Mutating a minibinder against a STAS/SEC14 domain protein

The binder covers a stretch of largely hydrophobic strands, along with nearby loops and helices rich in aromatic and charged residues, on a STAS/SEC14 domain-containing protein from Bacteroidota. It has 69 residues in three helices, with helix 3 lying across the site.

Target sequence: MNLYKNEFKNFDGMIYLNDEKVCIIYLKQKTTAYIAVEGFVDSATVRKLMMKTVELCSKMNVKSLLVDSSKLEVLRDEDVKWILQEVYPRFKLLPLKKIAYIKPGNTFGEISMKKLIPKNTSREFKQFSCIEEAEKWTYKSFNKINSSL

Starting binder: DMEELARIYKKLRTTDLSLDELMSYMNEVKEIIKRMKRKGYSEEDIDEAWDVLDSLFLRYQVKKWRQGL

A model of the two together, with the target as the first chain:
């Protein structure tokens, strides 16, 4: 067997959830989870997304979370309430250090996500308008690569 | 090899790359990592290359997912 092939298999990230409106991608090298939600999402789908996110973050000791809501239209108020009541207590127990939110491009989506921003936490939280800036803040500096630019 | 990584990373951050371009850059970085290992680069330098590959992988998978592929 070719050792190079085994190494590249271990490098590859993992698609943890792949649905029409939601996805979860795990980035093994950076112990980072990326989650995305788009459009109008029914309750079953958003609740699956959130519970799978908790599962992944716990299982892999995820250090950083990227929340891409850039194309979210809106979350139902009942689902926002459910997330705050049922998911956030589990979230507080995780060793997660950083959470980056990529803002929705519309008013109702932005209002939905603002309700989910925690006020009292030891974690670093920051909002961004694009994935590029969210990644830059979330990961360690690419010190040598950046100094070459 | 570090200069090649820097160019690819700059492209990734400044340009909306197609699926084909992202896949091509992922393959380039995989080959760069192989060369760096053969040349005896430090673990820190090789980790920076893996970081670039992770970022390329994320953009590829997100773009693919948004296209329904």
């Amino acid at each position: 067997m070719n050792l190079y092939k085994n190494e590249f298999k271990n490098f590859d990230g993992m698609i943890y959830l792949n649905d029409e409106k939601v996805c979860i991608i795990y980035l093994k090298q950076k112990t980072t989870a990326y989650i995305a939600v788009e459009g109008f999402v029914d309750s079953a789908t958003v609740r699956k997304l959130m519970m799978k996110t908790v599962e992944l973050c716990s299982k892999m000791n995820v250090k950083s979370l990227l929340v891409d809501s850039s194309k979210l239209e809106v979350l139902r108020d009942e689902d926002v309430k459910w997330i705050l009541q049922e998911v956030y207590p589990r979230f507080k127990l995780l060793p997660l250090k950083k959470i980056a939110y990529i803002k929705p491009g519309n008013t109702f989506g932005e209002i939905s996500m603002k309700k989910l921003i925690p006020k009292n936490t030891s974690r670093e939280f920051k909002q961004f308008s694009c994935i590029e800036e969210a990644e830059k803040w979330t990961y360690k500096s690419f010190n040598k690569i950046n100094s070459s630019l | 090899d570090m200069e090649e990584l820097a160019r690819i990373y700059k492209k990734l951050r400044t340009t909306d790359l197609s699926l084909d371009e992202l896949m091509s850059y992922m393959n380039e970085v995989k080959e760069i990592i192989k060369r760096m290992k053969r040349k005896g680069y430090s673990e820190e330098d090789i980790d920076e290359a893996w970081d670039v590959l992770d970022s390329l992988f994320l953009r590829y998978q997100v773009k693919k997912w948004r296209q329904g592929l």

Every structure and effect here is computed, and nothing is measured in a laboratory. Each mutant is made from the template, the best binder so far, and mutations always refer to binder residues.

Q: In helix 3, binder D54 touches target Q29 and hydrogen-bonds to its backbone. Does D54N reduce the binder's hold on the target?

A: No, the predicted hold becomes firmer, and this mutant becomes the template. N54 rests against target K30 and hydrogen-bonds to target Y139. A neutral amide may be easier to bury here than a charged carboxylate.

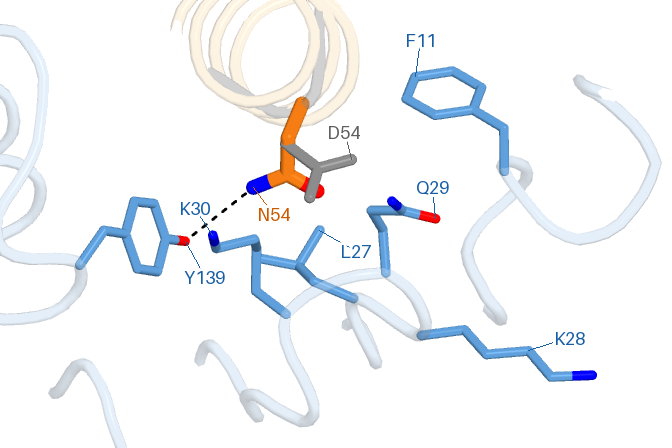
D54N near target Q29, K30 and Y139, with the old side chain gray, the new one orange and target residues blue. Only one of the repeated predictions is pictured each time, with dashes for its possible hydrogen bonds; the discussion ignores those that don't recur across predictions.

Q: Binder K34 in helix 2 touches target Y4, and binder Q61 in helix 3 lies against target I15 and I25. Would the binder bind better or worse after K34V+Q61R?

A: Neither, predicted binding is similar, so the template stays. The valine meets target Y4 and F8, while the arginine keeps only I15. Both changes may be tolerated, or their effects may cancel.

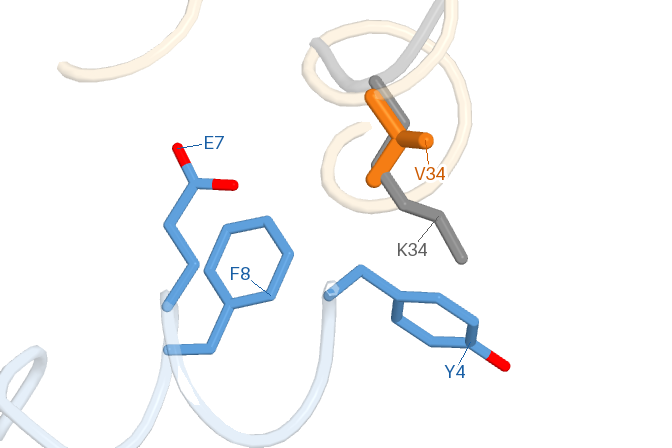
K34V beside target Y4, E7 and F8.

Q: In helix 3, binder E48 hydrogen-bonds to the target backbone from F142 to I145, and binder L53 touches target F8 and F11. Does E48T+L53M improve affinity?

A: No, predicted affinity drops. The threonine touches target S141 and I145 without those backbone bonds, and the methionine keeps only F11. Threonine is probably too short to replace glutamate, though either mutation could be responsible.

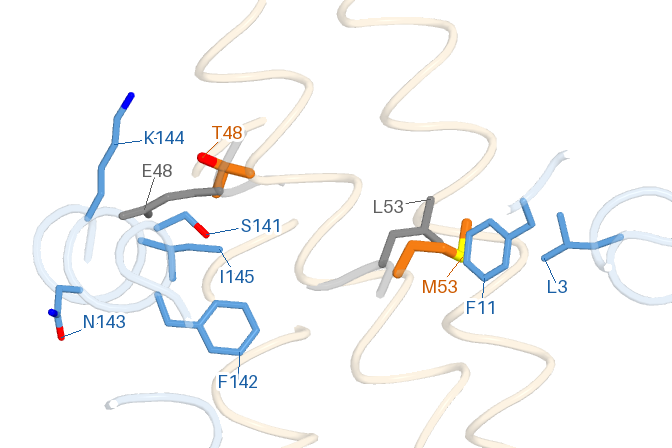
E48T+L53M with target F11 and S141 through I145.

Q: Binder K10 in helix 1 leans on target L149. Does K10R cost us anything in binding?

A: No cost; modelled binding holds, and the template is unchanged. Arginine also reaches target L149, presumably because both side chains have a long carbon stem.

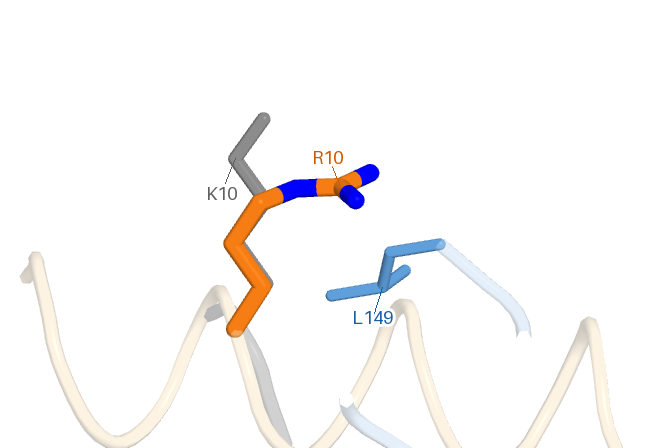
K10R next to target L149.

Q: In helix 1, binder M2 grazes target K144 and I145, while binder R13 touches target E132 and forms a salt bridge with E133. Does M2R+R13Y loosen the hold?

A: Yes, the predicted hold is reduced. The new arginine finds no lasting partner, and the tyrosine trades the salt bridge for a hydrogen bond to target E133. Helix 1 also loses contacts with target I145 and L149. Removing a positive charge beside two glutamates may contribute, but neither mutation is tested alone.

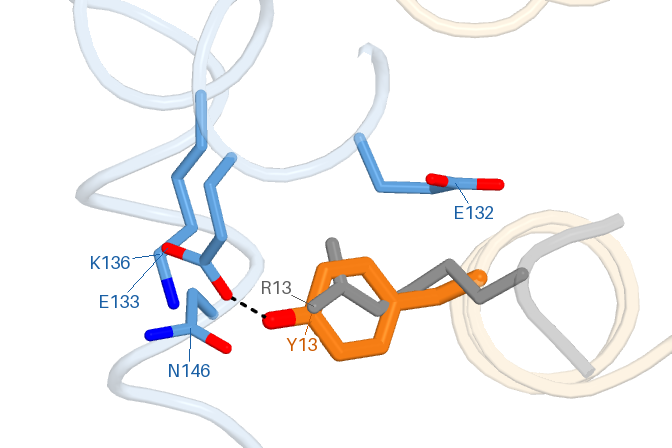
R13Y among target E132, E133, K136 and N146.

Q: Binder K10 touches target L149. Binder W65, late in helix 3, nestles among target K21, V22, C23, A36 and E38, and bonds to the backbone of D19 and V22. Would binding be better or worse after K10E+W65H?

A: Worse, by prediction. The glutamate has no stable contact, and the histidine only touches target C23 and hydrogen-bonds to N18. Helix 1 loses packing against target I145. The smaller ring probably underfills the tryptophan's site, although the charge reversal may also matter.

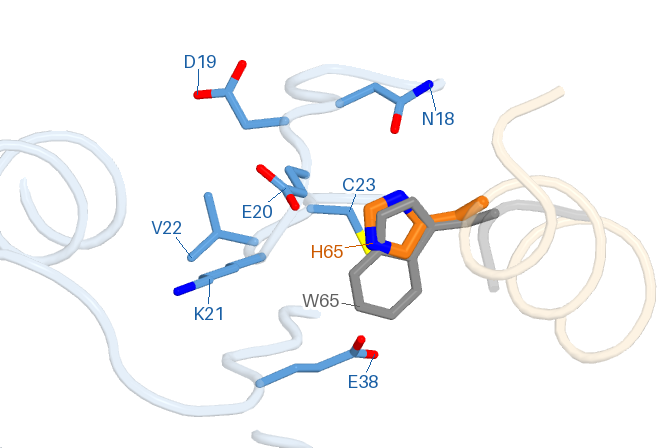
W65H with target N18 through C23 and E38.

Q: Binder E48 bonds to the target backbone, and binder L58, midway along helix 3, sits among target I25, L27, Y34 and I131. Could you tell me whether E48D+L58M improves affinity?

A: No, computed affinity drops. The aspartate touches target S141, K144 and I145 but lacks the backbone bonds. The methionine leaves target I25 and adds L66 and E135. Aspartate keeps the charge with one carbon less, so reach may matter at position 48, though the methionine's share is unknown.

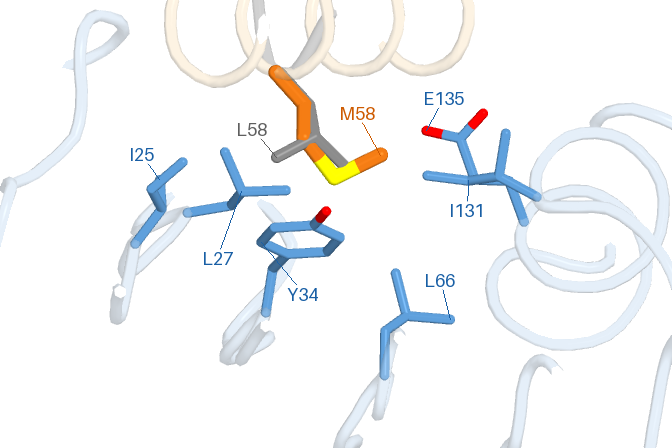
L58M among target I25, L27, Y34, L66, I131 and E135.

Q: In helix 3, binder D47 has no regular target partner, and binder S55 hydrogen-bonds to target E135. Does D47S+S55A cost any binding?

A: No, it gains predicted binding, and both mutations join D54N in the template. The new serine has no regular partner either, and the alanine just brushes target E135 and F142. These contacts do not explain the gain. Alanine may stabilize the helix, or shedding a negative charge may help.

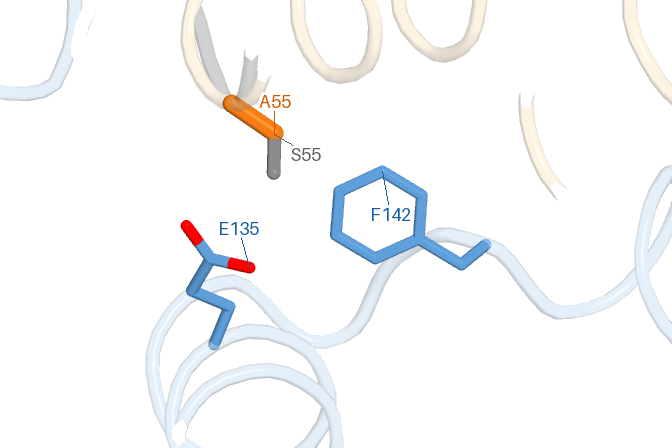
S55A near target E135 and F142.

Q: Binder Q61 rests on target I15 in this template. Does Q61A weaken the binder's hold?

A: Yes, the modelled hold is reduced. Alanine touches target I25 instead, while binder L58 loses target L27 and binder N54 loses its bond to target Y139. Since arginine was tolerated alongside K34V, a long side chain may support the packing here.

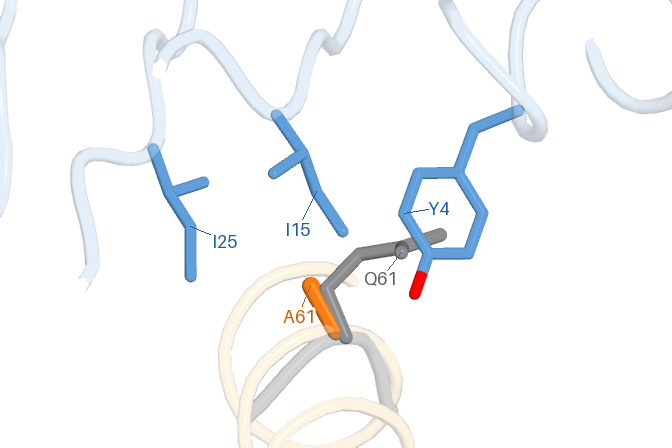
Q61A with target Y4, I15 and I25.

Q: Binder D51 in helix 3 forms a salt bridge with target K30, hydrogen-bonds to S141 and touches F142. Would the binder bind better or worse after D51A?

A: Worse, the prediction suggests. Alanine keeps only target F142, and binder E48 loses its backbone bonds to target N143 and K144. The aspartate's polar contacts probably help seat this part of the helix.

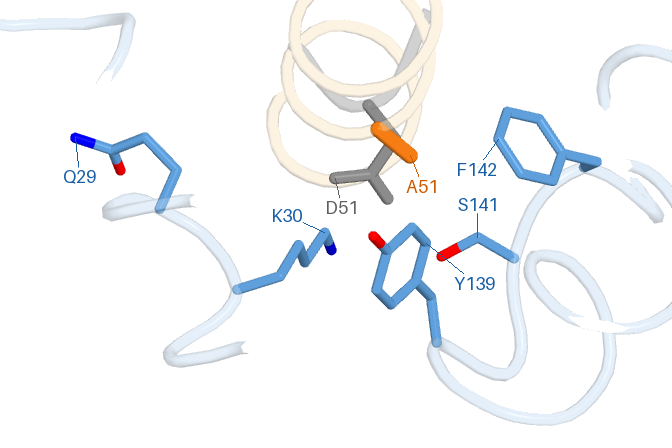
D51A facing target K30, S141 and F142.

Q: Binder N27 and E28 in helix 2 make no lasting contact with the target. Does N27F+E28Q raise affinity?

A: No, predicted affinity is steady, and the template is retained. The phenylalanine reaches target Y4, E7 and F8, while the glutamine stays unengaged. Extra packing at this edge seems to add little to this template.

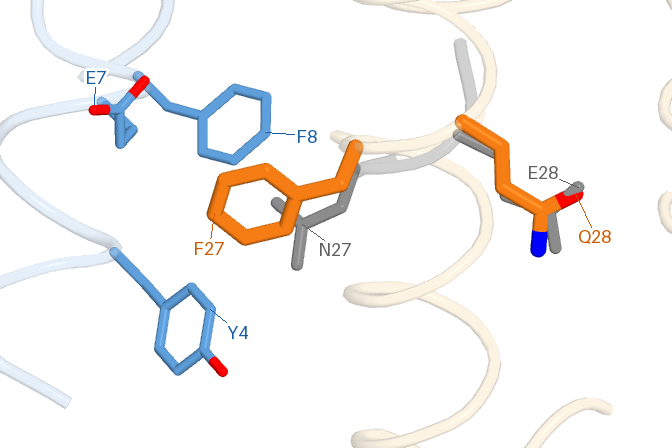
N27F+E28Q with target Y4, E7 and F8.

Q: Binder K10 still lies against target L149. With D47S+S55A now present, does K10R cost us anything?

A: No cost is predicted; binding holds and the template stays. Arginine keeps the contact, and binder Y9 picks up target N146. The two basic residues appear interchangeable here.

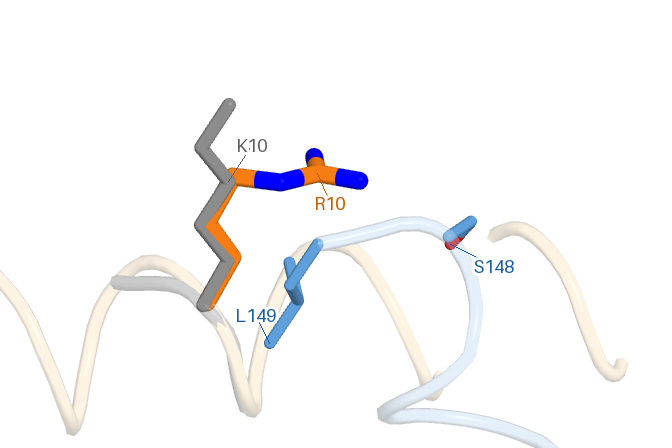
K10R beside target S148 and L149.

Q: Binder K10 and Q61 touch target L149 and I15, respectively. Does K10R+Q61A reduce the hold?

A: Yes, the hold is predicted to weaken. The arginine keeps target L149, and the alanine touches I15 and I25, but binder L58 and N54 again lose target L27 and Y139. The single mutants point to Q61A as the likely cause.

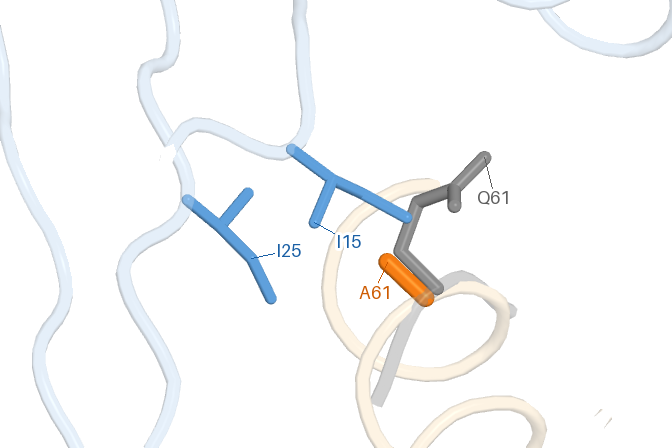
Q61A next to target I15 and I25.

Q: Binder K10 meets target L149, and binder D51 engages target K30, S141 and F142. Is binding better or worse after K10R+D51A?

A: Worse, as modelled. The arginine has no consistent contact, the alanine keeps only target F142, and binder E48 again loses two backbone bonds. This resembles D51A alone, which probably accounts for the drop.

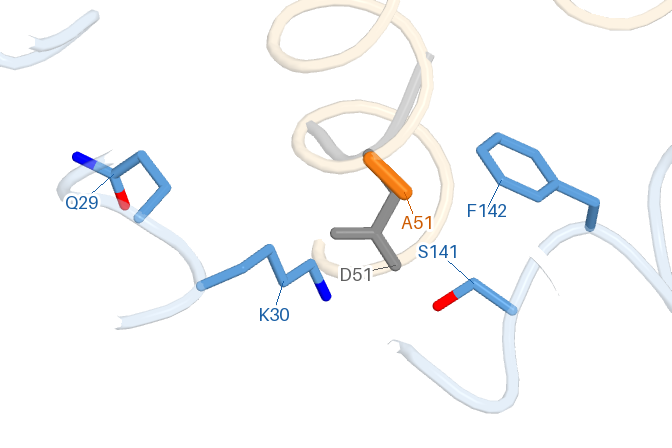
D51A with target Q29, K30, S141 and F142.

Q: Binder N27 lacks a stable partner, whereas binder D51 bonds to target K30 and S141. Does N27F+D51A improve affinity?

A: No, computed affinity is steady, so the template is kept. The alanine again touches only target F142, but the phenylalanine meets target N10 and F11, and binder M23 and M26 also settle against F11. This added helix 2 packing may offset the loss seen with D51A alone.

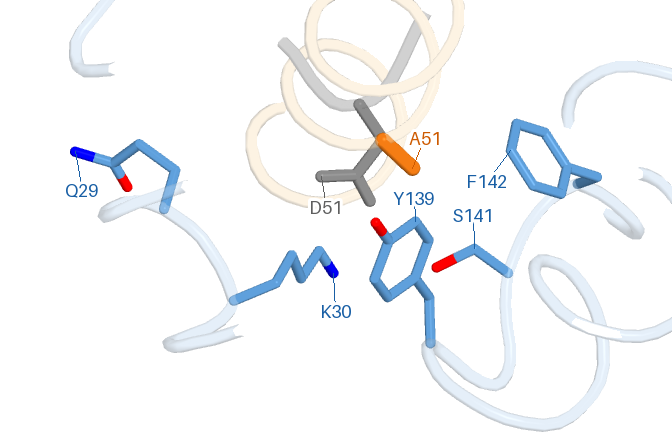
D51A near target K30, Y139, S141 and F142.

Q: Binder D51 pairs its charge with target K30 and hydrogen-bonds to S141. Does D51S cost us any binding?

A: No cost; binding is expected to hold, and the template is unchanged. Serine hydrogen-bonds to both target residues and still touches F142. Compared with alanine, this suggests that hydrogen bonding matters more here than charge.

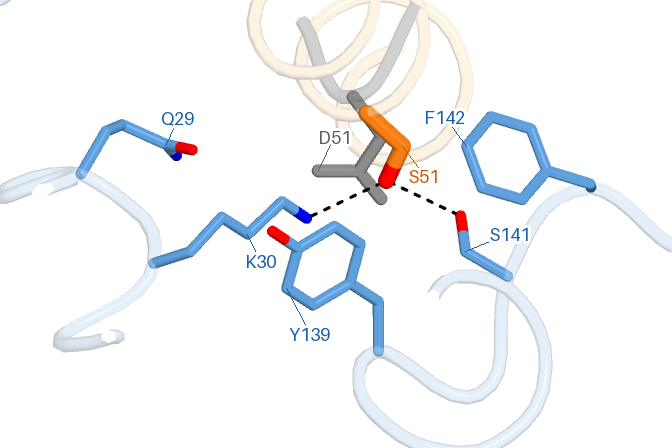
D51S facing target K30, S141 and F142.

Q: Binder W65 spans target K21, V22, C23, A36 and E38, with backbone bonds to D19 and V22. Does W65A lessen the hold?

A: Yes, the predicted hold is reduced. Alanine merely skims target I15 and N18, and neighboring binder R66 loses its salt bridge to target D68 and its contact with K71. As the histidine mutant also suggests, this site probably needs a large ring.

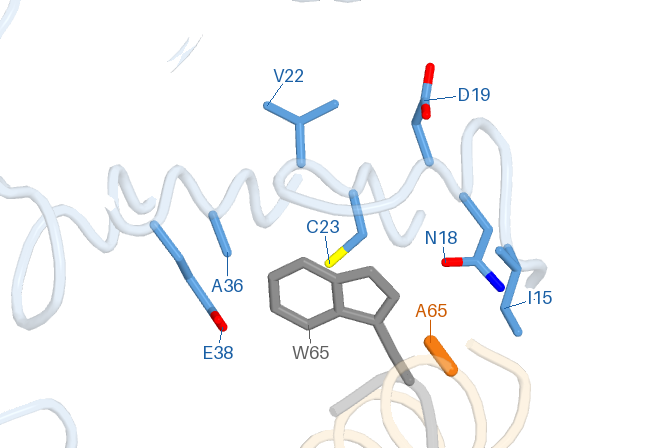
W65A among target I15, N18, D19, V22, C23, A36 and E38.

Q: Binder M26 in helix 2 only brushes target F11. Would the binder bind better or worse after M26Q?

A: Neither, predicted binding is similar. Glutamine is just as peripheral, which may explain the tolerance. Binder N54 loses its bond to target Y139, as it does with D51S, so that bond appears dispensable.

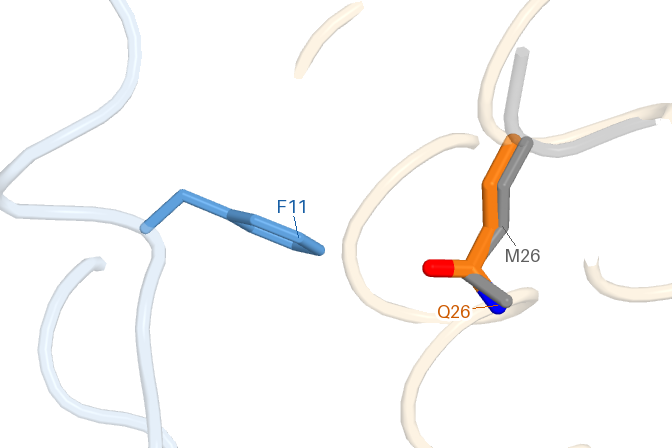
M26Q beside target F11.

The best design overall carries D47S+D54N+S55A. It is predicted to bind far better than the starting binder, and its interface is modelled with confidence.

Final binder: DMEELARIYKKLRTTDLSLDELMSYMNEVKEIIKRMKRKGYSEEDISEAWDVLNALFLRYQVKKWRQGL

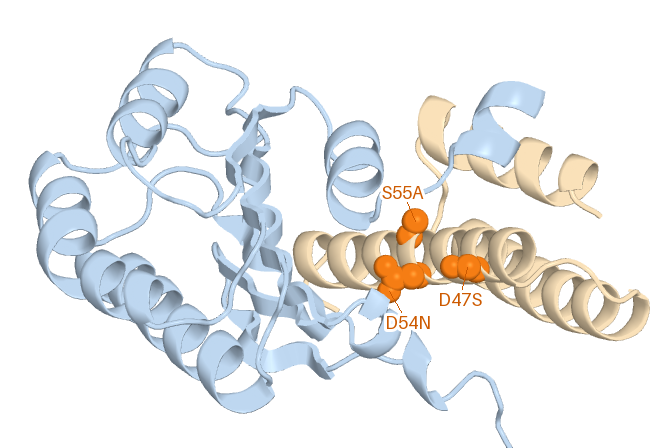
The final complex, with the target pale blue, the binder pale orange and side chains that differ from the start as orange spheres.

The predictions favor a binder whose helix 3 carries the interface: tryptophan at 65, a long side chain at 61, a hydrogen-bonding aspartate or serine at 51, and probably a glutamate at 48 to reach the target backbone. They also favor neutral asparagine at 54, and serine at 47 together with alanine at 55.

In the final model, binder W50, L53, F57 and L58 cover the hydrophobic target patch of F8, F11, I25, L27 and Y34. Binder R13, R59 and R66 pair with target acids, and helix 1 lies along target I145 and L149, with lysine or arginine accepted at binder position 10. Helix 2 tolerates the changes tried. The predictions argue against alanine at 61 or 65, and at 51 without compensating packing. From paired mutations only, they also discourage shortening binder E48 or removing the positive charges at binder positions 10 and 13.